Designing a minibinder against an N5-carboxyaminoimidazole ribonucleotide synthase domain

The starting design is a 65-residue helical minibinder that lays its first two helices against an N5-carboxyaminoimidazole ribonucleotide synthase domain protein from Actinomycetes.

Target sequence: MMAVPSSRTPIVVPLVAMVGGGQLARMTHQAAIALGQNLRVLATSADESAAQVTPNVVIGSHTDIDDLRRVAAGAHVLTFDHEHVPTELLEKLVAEGVNVAPPPQALVHARTSS

Starting design: NRERAIRERAAVNLAKILVTAALNAEDAKFRSRLVPLFRGVLPILKQSPDPEVRREAEELEKRLQ

On binder helix 1, L14 rests on target V77, T79 and A101, while I17 nestles among target T28, A32, L35 and Q37. On helix 2, F30, R33 and L34 gather around target L24, and L37 and V41 cover target P102. All structures and binding changes here are computer predictions, not laboratory measurements. Each candidate adds substitutions to the best design so far, the incumbent, and is compared with it.

1. What happens with I6->R and T20->E, given that I6 lies against target V12 and H76, and T20 against target A31? The pair is predicted to be severely damaging. No reliable bound arrangement emerges, so there are no new contacts to explain the result or to implicate either added charge.

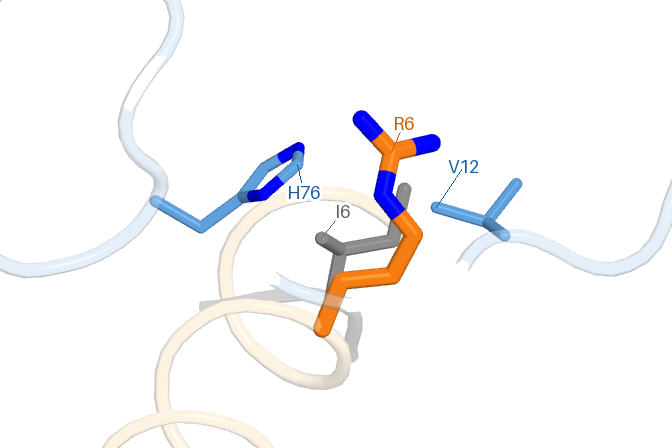
I6->R near target V12 and H76, with the candidate overlaid on the earlier pose, the old side chain gray, the new one orange and target residues blue. The close-ups each come from a single predicted structure, whose polar contacts are dashed; a bond that most other predictions lack is treated as absent in the text.

2. How does I6->R fare alongside A10->G, G40->S and I44->V? A10 sits on target H76 and V77, while G40 and I44 skim the target loop around P103. This candidate is expected to be a much weaker binder. R6 keeps target H76 but loses V12, G10 and V44 have little or no contact, and S40 meets target P102. Helix 1 also gains contacts elsewhere, so the cause of so large a drop is unclear.

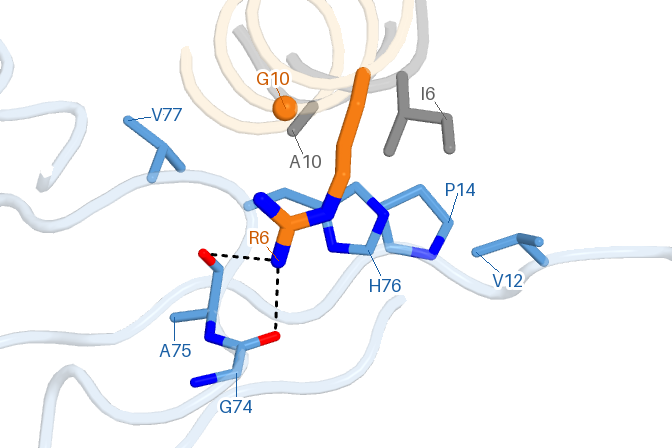
A10->G and I6->R beside target V12, P14, H76 and V77.

3. What if I6->R comes with A11->N, N13->S and L34->F? A11 has no lasting partner, N13 hydrogen-bonds to target Q37, and L34 touches target L24. The combination is predicted to improve binding and becomes the incumbent. R6 lies on target H76, N11 adds a hydrogen bond to target N99, S13 preserves the bond to target Q37, and F34 spans target L24 and M27. The added bond and the ring's wider hydrophobic coverage may both help, though neither is tested alone.

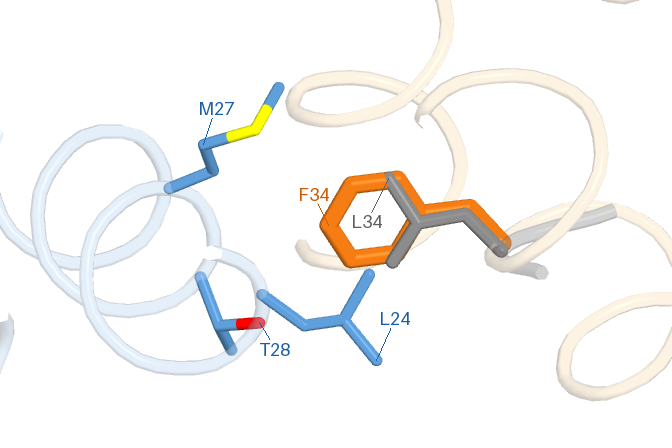
L34->F beside target L24, M27 and T28.

4. A21 only brushes target M27 and A31, and L37 rests on target P102, so what do A21->L and L37->R do? They underperform in silico. L21 reaches target M27, T28 and A31, and R37 hydrogen-bonds to target T79 and the F80 backbone. However, binder L14, I17 and T20 lose their respective contacts with target V77, T28 and A31, suggesting that the added bulk displaces helix 1.

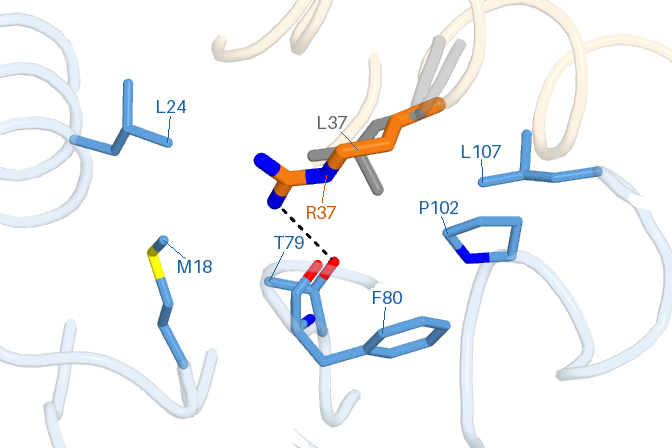
L37->R among target L24, T79, F80 and P102.

5. Do K16->L and S32->A matter, when K16 grazes target L35 and S32 has no regular contact? They are predicted to be tolerated, with no clear gain, and the incumbent stays. L16 and T20 now lean on target L35 while binder I17 lets go of it, and binder A32 remains unengaged. Hydrophobic contact seems simply to be redistributed.

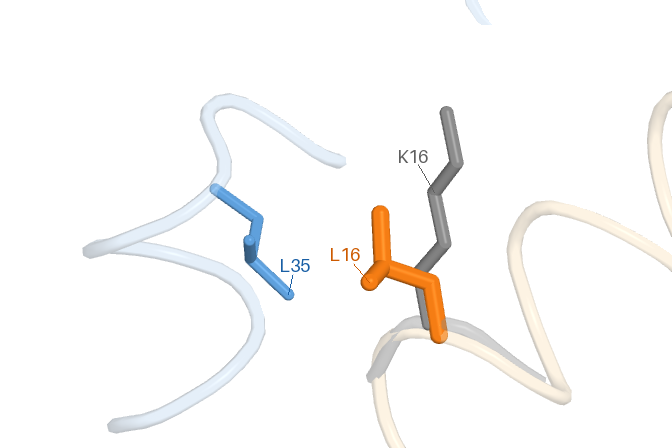
K16->L next to target L35.

6. What follows from R7->H, K16->I, A21->E and V41->G? R7 hydrogen-bonds to the target G97 backbone and lies along N99, K16 and A21 lightly touch the target helix, and V41 covers target A101 and P102. The set is computed to be highly unfavorable, and the binder cannot be placed with confidence. Plausible causes include histidine's shorter reach, a carboxylate facing a nonpolar surface, and a glycine that removes packing and loosens helix 2.

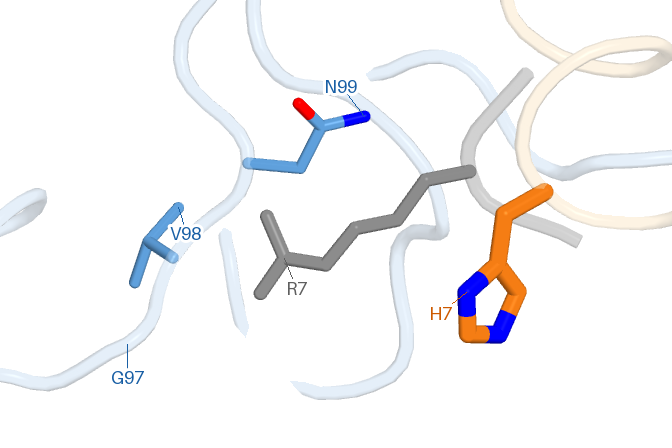
R7->H near target G97, V98 and N99, with the candidate overlaid on the earlier pose.

7. How do R6->Y and L37->S compare with the residues they replace, which contact target H76 and P102 respectively? The pair is predicted to impair binding. Y6 shifts to target P10, and S37 scarcely reaches target F80 and P102. A small polar serine probably covers the proline ring less well than leucine, although leaving target H76 could also contribute.

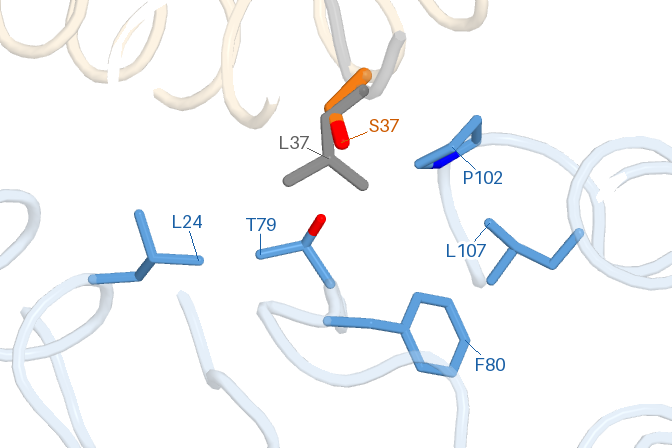
L37->S among target T79, F80, P102 and L107.

8. What about A10->G with E59->A, where A10 now contacts target P14, H76 and V77, and E59 sits outside the interface on helix 3? This candidate outperforms in silico, and both substitutions carry forward. G10 itself makes only faint contact, but R6 gains hydrogen bonds to the target G74 and A75 backbone, and the R7 backbone bonds to target N99. Removing a methyl group may let helix 1 settle closer. An effect of A59 cannot be excluded, and candidate 2 shows that the accompanying residues matter.

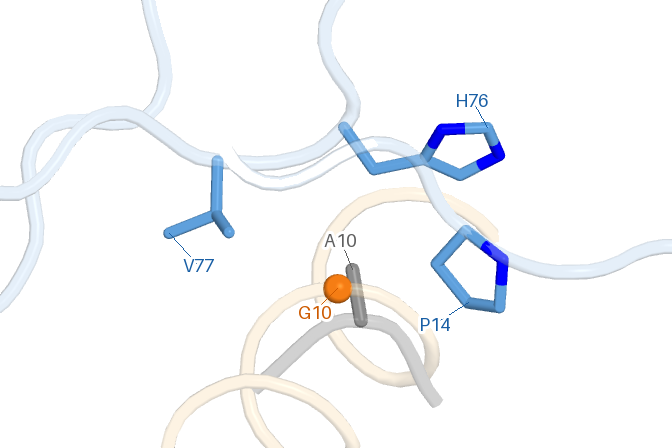
A10->G facing target P14, H76 and V77.

9. Where do R6->L, R7->E, A21->L and F30->Y lead? The arginines bond to the target backbone at G74, A75 and G97, A21 grazes the target helix, and F30 touches target Q23 and M27. A far weaker binder is expected. L6 and E7 keep some packing but lose the hydrogen bonds. Y30 adds target L24, and L21 again presses on the target helix as binder I17 loses target T28, this time with V16. Lost anchors and crowding probably outweigh the gains.

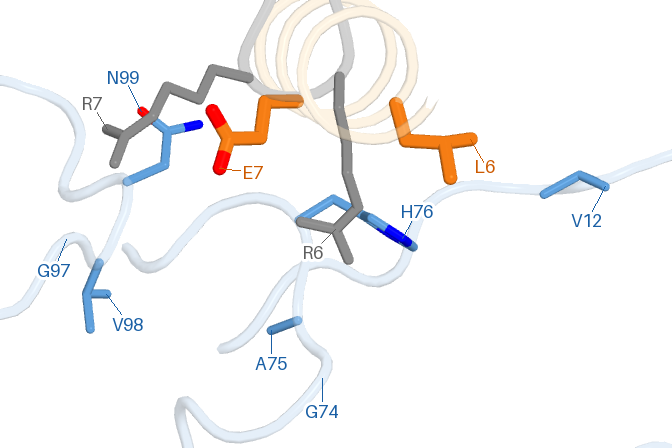
R7->E and R6->L near target G74, A75, H76, G97 and N99.

10. What comes of K16->L with T20->E, given that K16 brushes target L35 and T20 rests on target A31 and L35? Predicted binding is essentially unchanged, so neither is adopted. Both new residues keep the old contacts, perhaps because glutamate's methylenes can stand in for threonine while its charge reaches solvent. E20 is therefore not always a liability, despite candidate 1.

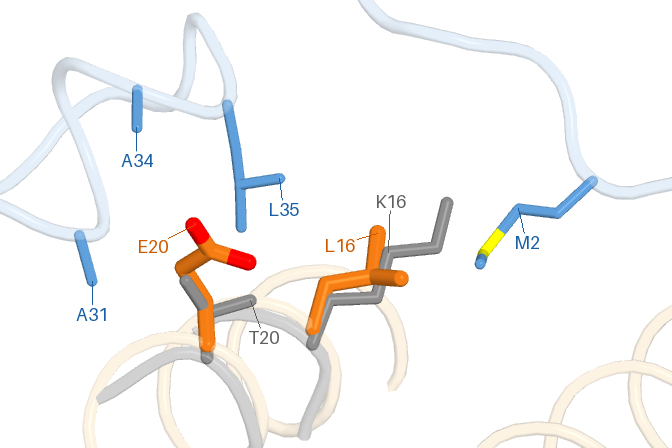
T20->E and K16->L beside target A31, A34 and L35.

11. How does the design respond to R7->M, R9->Y, N11->D and F34->L? R7 bonds to target G97 and N99, R9 skims target V12, P14 and H76, N11 bonds to target N99, and F34 covers target L24 and M27. The result is computed to be unfavorable. Y9 gains target P10, P14 and a bond to the V12 backbone, and D11 still bonds to target N99. But M7 cannot donate the bond to target G97 and L34 falls short of target M27, losses that likely dominate.

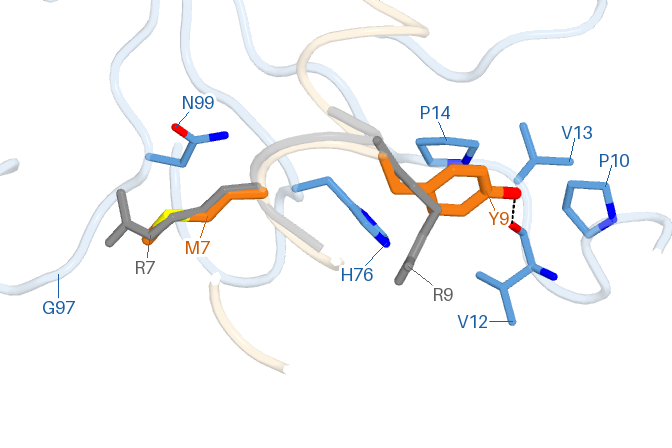
R7->M and R9->Y with target P10, V12, P14, G97 and N99.

12. What is the effect of F30->Y, F34->Y, P36->A and I44->Y? The phenylalanines together cover target Q23, L24 and M27, P36 has no consistent partner, and I44 touches target P103. The set is predicted to be tolerated, without displacing the incumbent. The tyrosines retain those contacts, Y30 adds target L24, and Y34 hydrogen-bonds to target T28 and the L24 backbone. Meanwhile L14 loses target A101 and I17 loses target T28. Those losses, or the cost of stripping water from a hydroxyl, may cancel the gains.

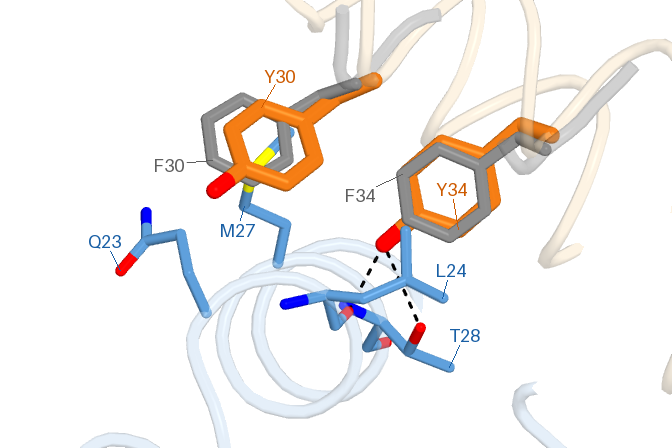
F34->Y and F30->Y beside target Q23, L24, M27 and T28.

13. What happens under R7->K, I17->M, T20->S and F34->V? R7 holds the target G97 backbone, I17 sits among target V16, T28, A32 and Q37, T20 meets target A31 and L35, and F34 meets target L24 and M27. This candidate underperforms in silico. M17 keeps the old partners and adds target A31, but K7 misses target G97, and S20 and V34 hardly reach the surface. The smaller side chains probably leave gaps, and positive charge alone seems not to reproduce arginine's bond.

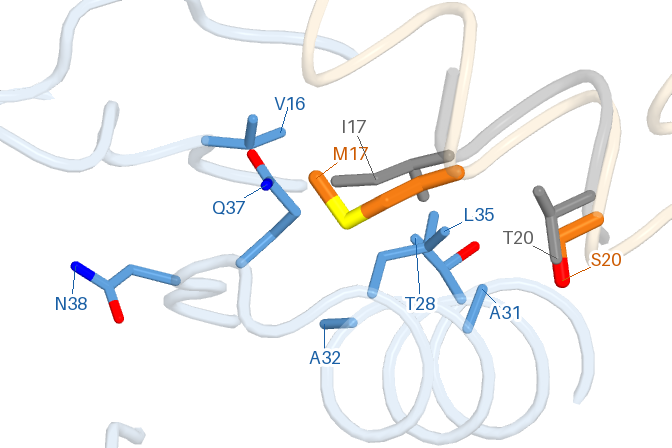
I17->M and T20->S among target V16, T28, A31, A32, L35 and Q37.

14. Do A5->I, R9->M, S32->A and E61->R make a difference? R9 lightly touches target V12, P14 and H76, and the others have no persistent contact. The set is predicted to be advantageous and gives the new incumbent. M9 settles on target V12 and P14, a nonpolar patch suited to its flexible, uncharged chain. It is the likeliest contributor because I5, A32 and R61 of the binder stay off the interface, though they could act through its fold.

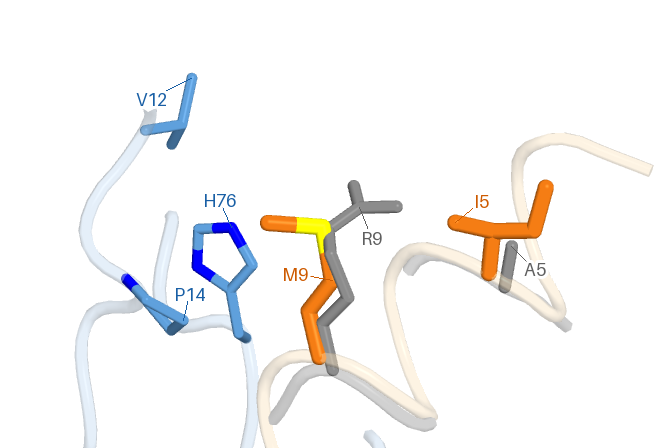
R9->M and A5->I with target V12, P14 and H76.

15. How do G10->Q, R33->I, F34->Y and P36->S fare? G10 lies close to target H76 and V77, R33 forms salt bridges with target D81 and E83, F34 covers target L24 and M27, and P36 brushes target L107. They are predicted to impair binding greatly. Y34 repeats its earlier hydrogen bonds and S36 changes little, but I33 forfeits the salt bridges. Q10 presses on target H76, while R6 loses target G74, A75 and H76. Since Y34 is tolerated in candidate 12, crowding at binder position 10 and the missing charge are likelier causes.

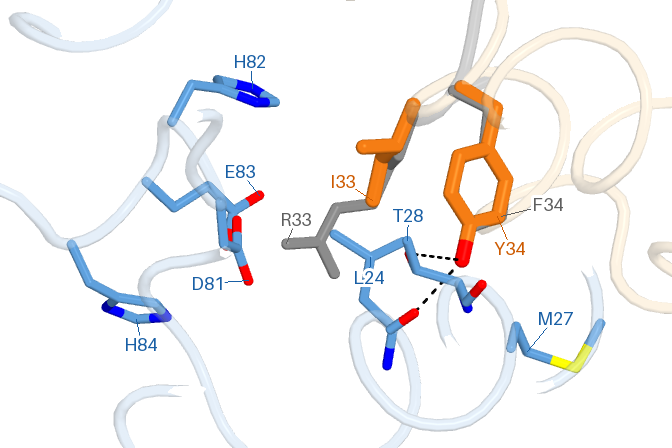
F34->Y and R33->I near target L24, M27, T28, D81 and E83.

16. What do I17->L, F30->W, G40->W and V41->F bring? I17 lies between target V16 and the target helix, F30 touches target Q23 and M27, G40 skims target P102 and P103, and V41 covers target A101 and P102. The candidate is expected to be a weaker binder. L17, W30 and W40 all extend their contacts, yet F41 loses target P102, R7 its bond to target G97, L14 its contact with target A101, and R33 its bridge to target D81. The large rings may push existing anchors out of place.

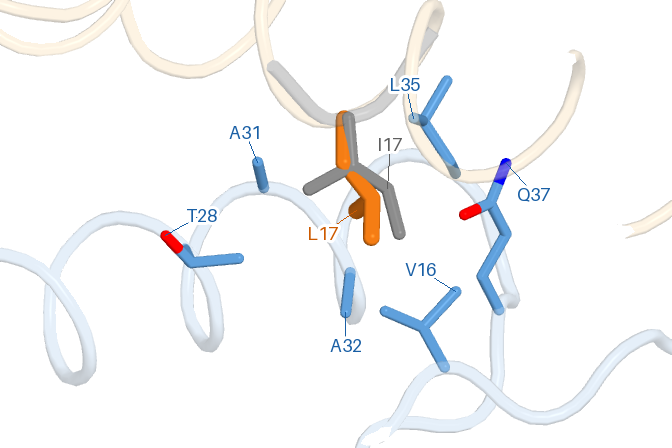
I17->L among target V16, T28, A31, A32, L35 and Q37.

The best design is candidate 14, which also inherits the substitutions of candidates 3 and 8. It has a confidently modelled interface and is predicted to bind far better than the start.

Final design: NRERIRREMGNVSLAKILVTAALNAEDAKFRARFVPLFRGVLPILKQSPDPEVRREAEALRKRLQ

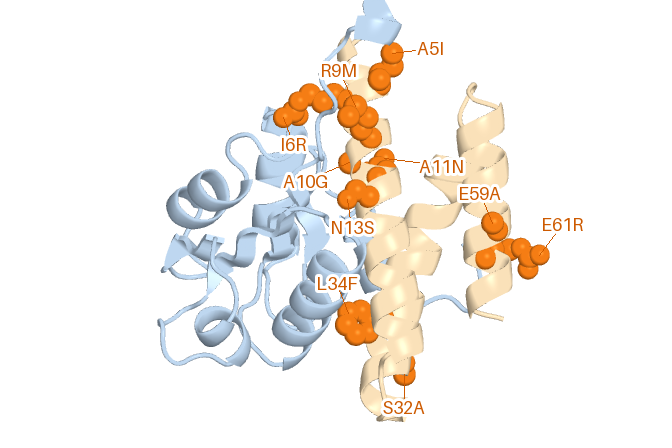
The final complex, with the target pale blue, the binder pale orange and side chains that differ from the start as orange spheres.

The predictions favor a hydrophobic center held by polar anchors, although grouped substitutions leave each residue's share uncertain. The center uses aliphatic L14 and I17 against the target's strands and helix, aromatic rings at binder positions 30 and 34 around target L24 and M27, and moderately sized L37 and V41 over target P102. M9 extends the nonpolar cover to target V12 and P14. The favored anchors are R6 and R7 for the target's loop backbones, N11 and S13 for target N99 and Q37, and R33 for target D81 and E83. Binder positions 16 and 20 appear more permissive.

The predictions also favor keeping binder positions 10 and 21 small. They disfavor combinations that remove the anchoring arginines, shrink positions 34, 37 or 41, or crowd large rings into 40 and 41. On this target, a new contact seems most useful when it leaves the anchors intact.